The starting design was a 93-residue minibinder that laid one strand alongside a strand of its target and rested two helices on the target's sheet. That target was a DUF6294 domain-containing protein from Pseudonocardiaceae bacterium YIM PH 21723, or possibly one domain of it.

Target sequence: MRHRFAIASTVAGLIMACVPPAAQAAPVVATMQATCAGRDSCVFVADRDYHAGDCTMFHGASWTLRTGRMVFEGTVTSSDDNDRWEMVVELLNEGGAVLGRVHNPDNLDERFVKQLPNNEDRYFWQAFGSFDNSWYQQTHTIQIRNKC

Starting design: DDDDDDVVVVLSANDVINLDNLDDFDGDDDDKKSKQRLILRQLIFDPKYSLKQIKKLYRKLGFHDRDYFNYLKRRYYQYRRFERRYRRRLRRQ

Predicted structure:
């Protein structure tokens, strides 16, 4: 019986658009999650491989939020040489409104960047971010914008 | 142009992970171990837990892979170093 990790977040139908209706949750009956309020940490996990250009982020990638802090961990690859994954992470409230972007303290344009110099190599990617503490308890979903 | 080229992924939060009941995971051994490893990785970023406490939990859950624990230890110190640097930057603002 596999109920402890049972949420298959399959919000895949609107990958190409930043339309507010996408914030309504996956068409599969995932338990409609409350916000991060009352949680010591709030974890978002990629339940399938995701693609941007020639690049792939493998399933199991995770974004872990605590009050004011984010830790991203994932593995990425490209079928082309000298690629570059750019990732922006936005926190959304229950109504789908953008609360704000997770700040990258090492990059003022608030993008997280990973270089993928050799095709078919797998690159572990760890990134640390920060955000306004007041957004944590309102956060319901995250929106990851990817360009590679 | 950036909005047209971006690939957007929208994720909902996973179920709450209860650290008090890590021994009560259901499922076959592979699924249980994968979930426990995820929790262990999350604990290294939680300021409430020391590396000593994480090592004790690692052993209690039946993990004995020394290389994997050394990996967790490196990530533990990486994050602590990041937090220290980031707090310094905020104080300069």
């Amino acid at each position: 019986m596999r109920h402890r990790f049972a949420i298959a977040s399959t919000v895949a139908g609107l990958i190409m658009a930043c339309v507010p209706p996408a914030a309504q949750a996956a068409p599969v009956v995932a338990t409609m999650q409350a916000t991060c309020a009352g949680r010591d940490s709030c974890v978002f996990v990629a339940d399938r491989d995701y693609h941007a250009g020639d690049c792939t982020m493998f399933h199991g990638a995770s974004w872990t939020l605590r009050t004011g802090r984010m830790v991203f961990e994932g593995t990425v690859t490209s079928s082309d040489d000298n690629d570059r994954w750019e990732m922006v992470v936005e926190l959304l409230n229950e109504g789908g409104a953008v609360l704000g972007r997770v700040h990258n303290p090492d990059n003022l344009d608030e993008r997280f960047v990973k270089q993928l110099p050799n095709n078919e190599d797998r690159y572990f990617w760890q990134a640390f971010g920060s955000f306004d503490n007041s957004w944590y308890q309102q956060t319901h979903t995250i929106q990851i914008r990817n360009k590679c | 142009d950036d909005d047209d080229d971006d690939v957007v992924v929208v994720l909902s939060a996973n179920d709450v992970i209860n650290l008090d009941n890590l021994d009560d995971f259901d499922g076959d051994d592979d699924d249980k171990k994968s979930k426990q490893r995820l929790i262990l990785r999350q604990l290294i970023f939680d300021p409430k837990y020391s590396l000593k406490q994480i090592k004790k939990l690692y052993r209690k859950l039946g993990f004995h892979d020394r290389d994997y624990f050394n990996y967790l230890k490196r990530r533990y110190y990486q994050y602590r170093r990041f937090e220290r640097r980031y707090r310094r930057r905020l104080r300069r603002q």

The binder's Val7, Val9 and Leu11 made backbone hydrogen bonds with the target's Asn146, Ile144 and Ile142. Its first helix reached the target's Val71 and Glu73, while its third ran from Phe124 toward Arg69 and Ser130 on the target. All structures and binding outcomes here were computed, not measured.

The first round put lysine in place of the binder's Ala13 and methionine in place of Phe25. The variant ranked worse, and the model could not place it reliably. Ala13 had rested against the target's Phe44, where a long, charged chain may fit poorly, while Phe25 had no consistent contact.

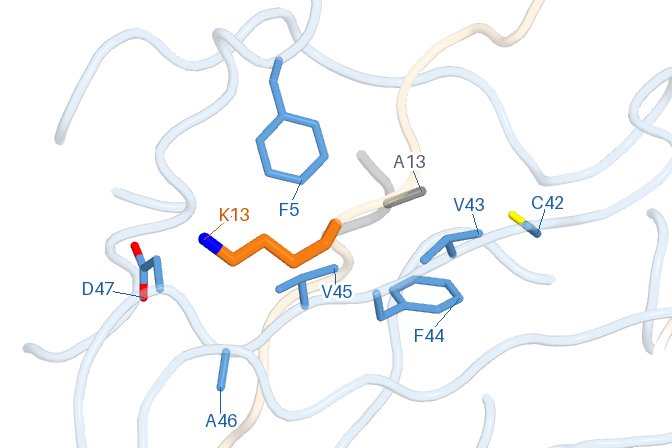
Lysine in place of Ala13, laid onto the earlier pose near the target's Phe44, with the old side chain gray, the new one orange and target residues blue. In every panel, a dashed line is a polar contact in that particular model; the description keeps to bonds found in a majority of the models.

Serine in place of Val16, with tyrosine in place of Phe45, left the ranking about level. The tyrosine's hydroxyl added hydrogen bonds to the target's Glu73 and Gln126, while the serine only grazed the target's Arg39, which valine had leaned on.

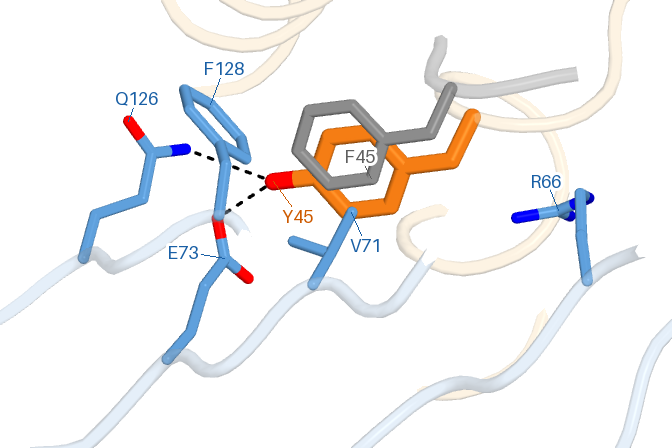
Tyrosine in place of Phe45, with the target's Val71, Glu73 and Gln126.

Tyrosine in place of Phe45 came up again, now with leucine in place of Phe25, and the ranking hardly moved. The same hydrogen bonds formed, perhaps only repaying the cost of taking polar groups out of water. The starting design remained the best so far.

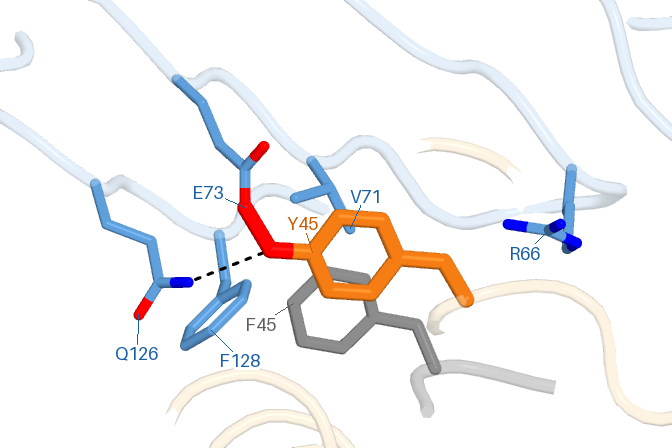
Tyrosine in place of Phe45, among the target's Arg66, Glu73 and Gln126.

Asparagine in place of Asp15 and glutamate in place of Tyr86 were together predicted to stabilize the complex, and both were kept. Glu86 gave up the ring's packing against the target's Arg69 and Pro105 but still hydrogen-bonded to Ser130. A negative charge plausibly suits the neighborhood of Arg69, although no salt bridge appeared there. Asn15 had no lasting contact, but its share cannot be separated out.

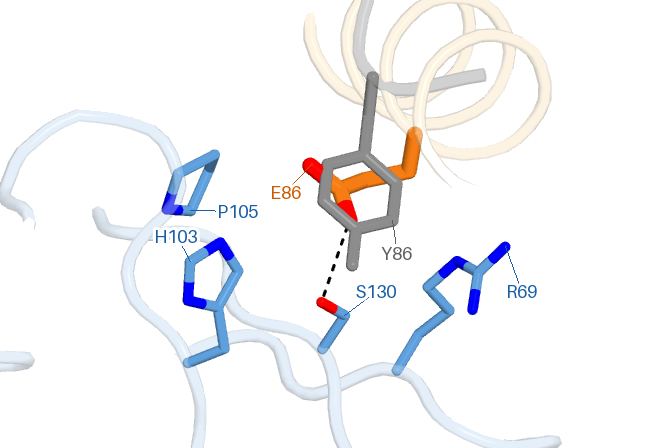
Glutamate in place of Tyr86, with the target's Arg69, Pro105 and Ser130.

Threonine in place of Asp5 and aspartate in place of Tyr71 ranked about the same as the best design so far. Position 5 still just brushed the target. Asp71 lost tyrosine's hydrogen bond to the target's Glu73 and the binder shifted, suggesting that this bond was dispensable.

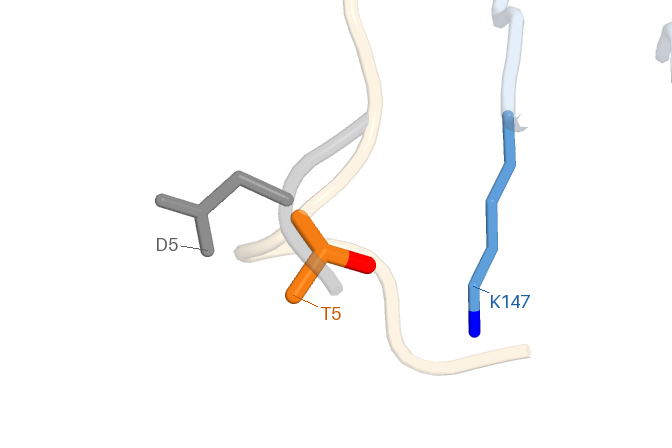
Threonine in place of Asp5, near the target's Lys147.

With alanine in place of Phe45 and glutamine in place of Glu86, the design ranked far worse and had no dependable pose. Alanine removed a ring that had covered the target's Val71 and Phe128, and glutamine removed the charge near its Arg69. Either loss could have mattered.

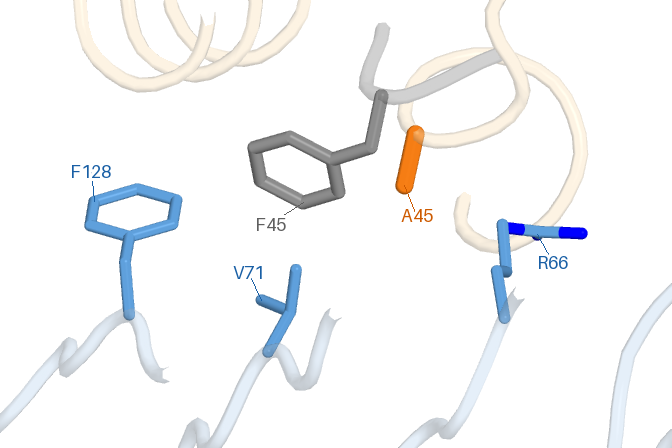
Alanine in place of Phe45, laid onto the earlier pose by the target's Arg66, Val71 and Phe128.

Proline in place of Ala13 and aspartate in place of Asn18 made little predicted difference. The compact proline kept the contact with the target's Phe44 and also reached Cys42, while position 18 stayed out of the interface.

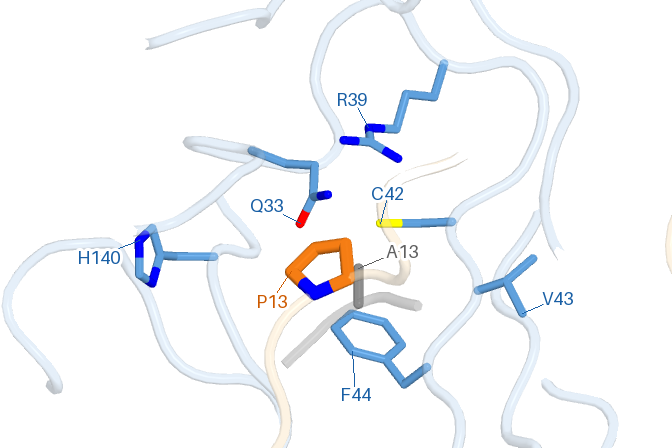
Proline in place of Ala13, beside the target's Cys42 and Phe44.

Isoleucine in place of Asp3 left the ranking essentially unchanged. Neither side chain held a contact with the target, so the added hydrophobic surface apparently found no partner.

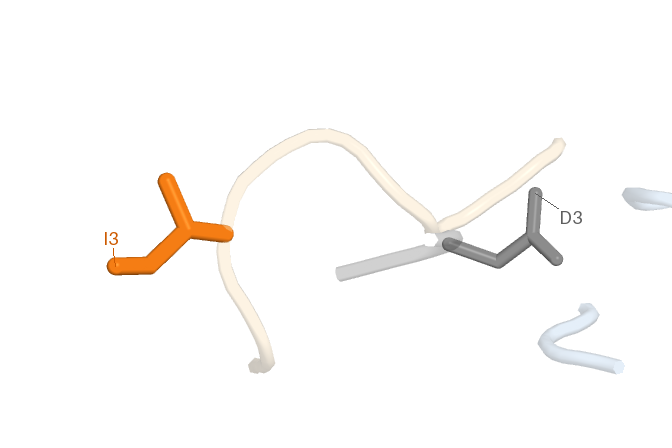
Isoleucine in place of Asp3, with the old binder laid onto the new pose and no target residue close enough to draw.

The next round, isoleucine in place of Val9 and asparagine in place of Gln78, ranked better and became the best design so far. Ile9 preserved the strand pairing and offered one more carbon to the target's Tyr50 and Ile144. The shorter Asn78 stayed against the target's Phe128 and gained a hydrogen bond to Gln126. Both could have helped.

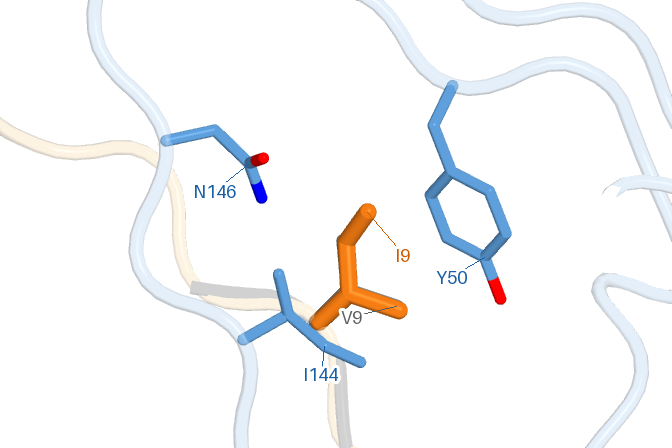
Isoleucine in place of Val9, with the target's Tyr50 and Ile144.

Isoleucine in place of Phe82 was predicted to destabilize the complex severely, leaving no trustworthy pose. The ring had lain against the target's Arg69, Pro105, Phe128 and Gly129. Since this change came alone and isoleucine is also hydrophobic, the site seems to need a broad, flat side chain.

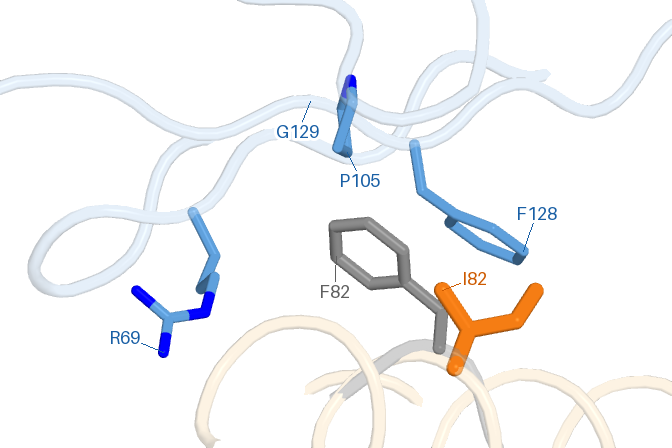
Isoleucine in place of Phe82, laid onto the earlier pose among the target's Arg69, Pro105, Phe128 and Gly129.

Proline in place of Asp2, paired with tyrosine in place of Arg75, ranked worse. The tyrosine reached the target's Val71 and Phe128 but could not reproduce arginine's salt bridge to Glu73. The binder's Asn78 also lost its hydrogen bond to the target's Gln126. Pro2 made only a glancing contact.

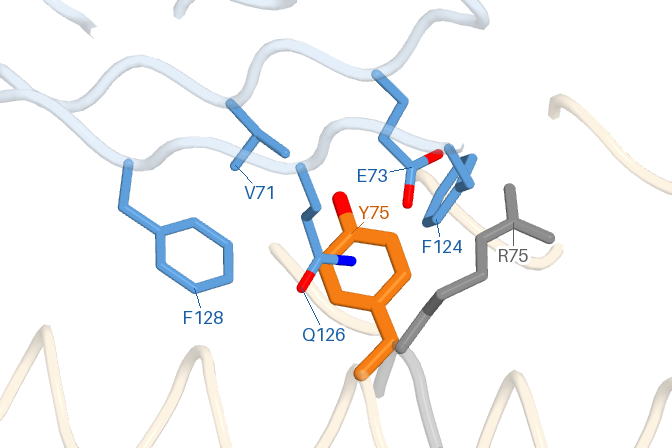
Tyrosine in place of Arg75, with the target's Val71, Glu73, Gln126 and Phe128.

Lysine in place of Arg75, on its own, was predicted to destabilize the complex. The salt bridge survived, but position 75 no longer lay against the target's Gln126. As with tyrosine, hydrogen bonds from the binder's Asn78 to Gln126 and from its Arg41 to the target's Gly60 backbone disappeared. Arginine's shape, as well as its charge, probably supported these neighboring contacts.

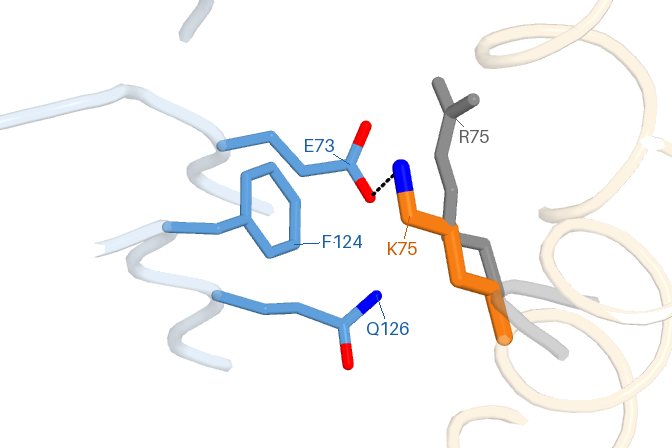
Lysine in place of Arg75, with the target's Glu73, Phe124 and Gln126.

A design with tyrosine in place of both Asp6 and Glu86 ranked far worse, even though Tyr6 settled against the target's Arg145, Asn146 and Lys147. The restored Tyr86 made no hydrogen bond to the target's Ser130, and the binder's Arg87 sat close to the like-charged Arg69. Removing two acids near basic target residues may explain the drop.

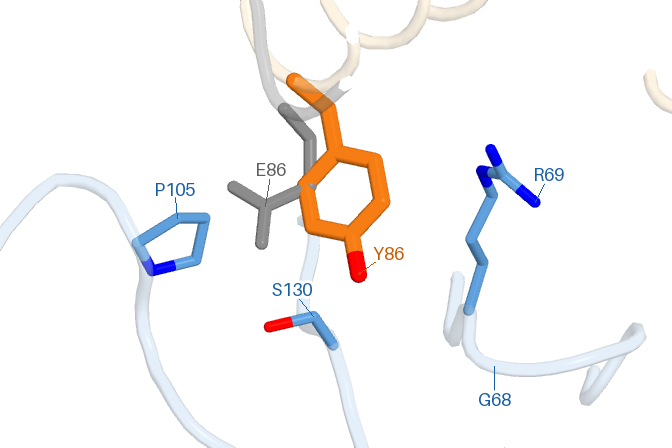
Tyrosine in place of Glu86, near the target's Arg69 and Ser130.

Histidine in place of Tyr71 was predicted to stabilize the complex and was carried forward. Both rings touched the target's Phe124, so the local contacts do not explain the gain. Elsewhere, the binder's Leu38 met the target's Val45 and its Arg75 gained a hydrogen bond involving the backbone with the target's Gln126, hinting that the smaller ring let the helices settle.

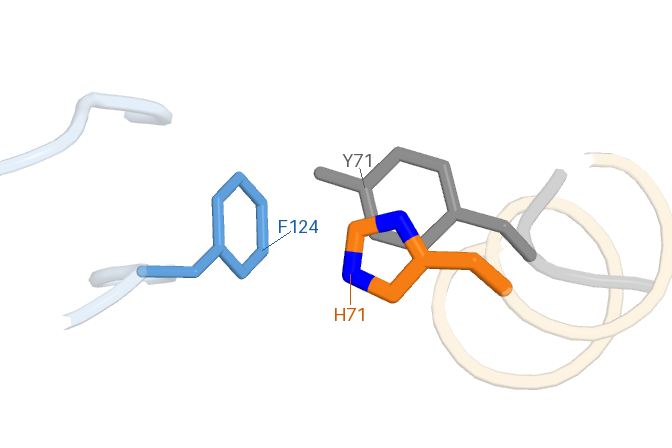
Histidine in place of Tyr71, next to the target's Phe124.

Aspartate in place of Leu90 ranked about level. It formed a salt bridge with the target's Arg69, which leucine had scarcely reached. The binder's Glu83 already paired with that arginine, so another partner may have had little to add.

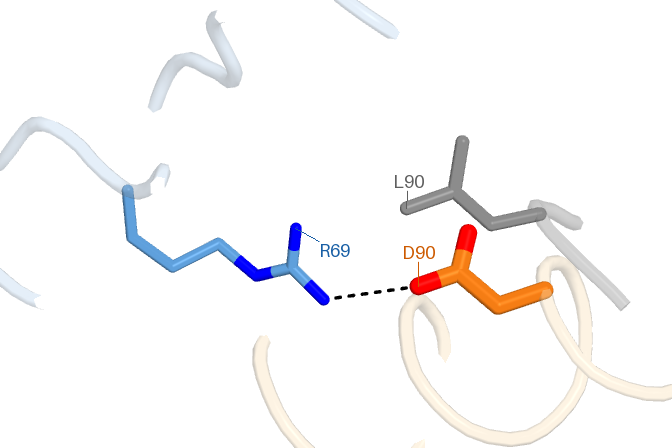
Aspartate in place of Leu90, beside the target's Arg69.

Asparagine in place of Val7 and valine in place of Ser12 had no clear effect on the ranking. Asn7 lost valine's contact with the target's Ala52 but kept the backbone pairing with Asn146, and the binder's Asp6 gained contacts that may have compensated. Position 12 remained marginal.

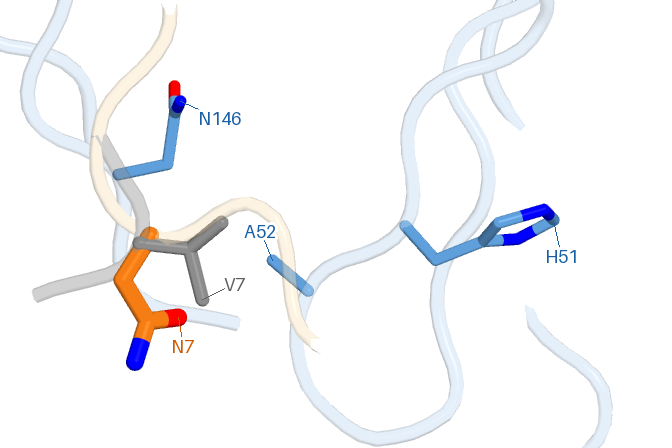
Asparagine in place of Val7, with the target's His51, Ala52 and Asn146.

Glutamate in place of Asn15 and glutamine in place of Asn78 ranked worse. Gln78 still touched the target's Phe128, but the hydrogen bond to Gln126 vanished and the pose shifted. This fits a preference for the shorter amide, although both rounds that changed position 78 also changed another residue. Glu15 made no regular contact.

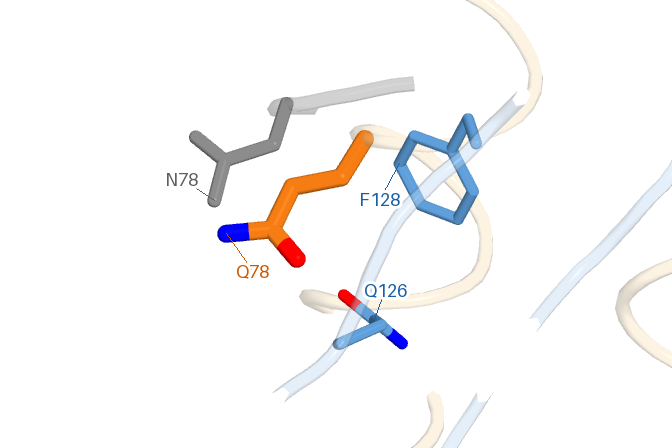
Glutamine in place of Asn78, with the target's Gln126 and Phe128.

The best design overall carried Ile9, Asn15, His71, Asn78 and Glu86. It ranked far better than the start, with a confidently predicted interface.

Final design: DDDDDDVVIVLSANNVINLDNLDDFDGDDDDKKSKQRLILRQLIFDPKYSLKQIKKLYRKLGFHDRDYFNHLKRRYYNYRRFERRERRRLRRQ

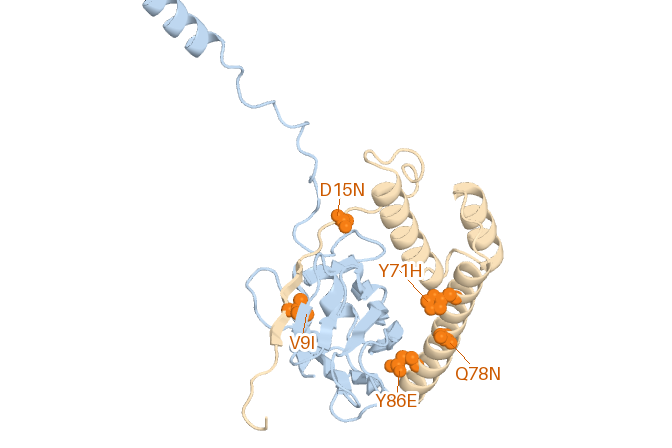
The final complex, with the target pale blue, the binder pale orange and side chains that differ from the start as orange spheres.

The predictions favor a binder that pairs a strand with the target's Ile142 to Asn146, with hydrophobic side chains at binder positions 9 and 11 and a compact one at 13. On the helices, the clearest preferences are phenylalanine at 82, against the target's Pro105 and Phe128, arginine at 75, beside its Glu73 and Gln126, and histidine over tyrosine at 71. Paired changes also point toward an aromatic ring at 45, asparagine at 78 and glutamate at 86, near the target's Arg69 and Ser130.

The predictions argue against isoleucine at 82 and lysine or tyrosine at 75, and less directly against lysine at 13, alanine at 45 or losing the charge at 86. Changes at the binder's ends offered no predicted gain, and an extra hydrogen bond or salt bridge was no guarantee of one.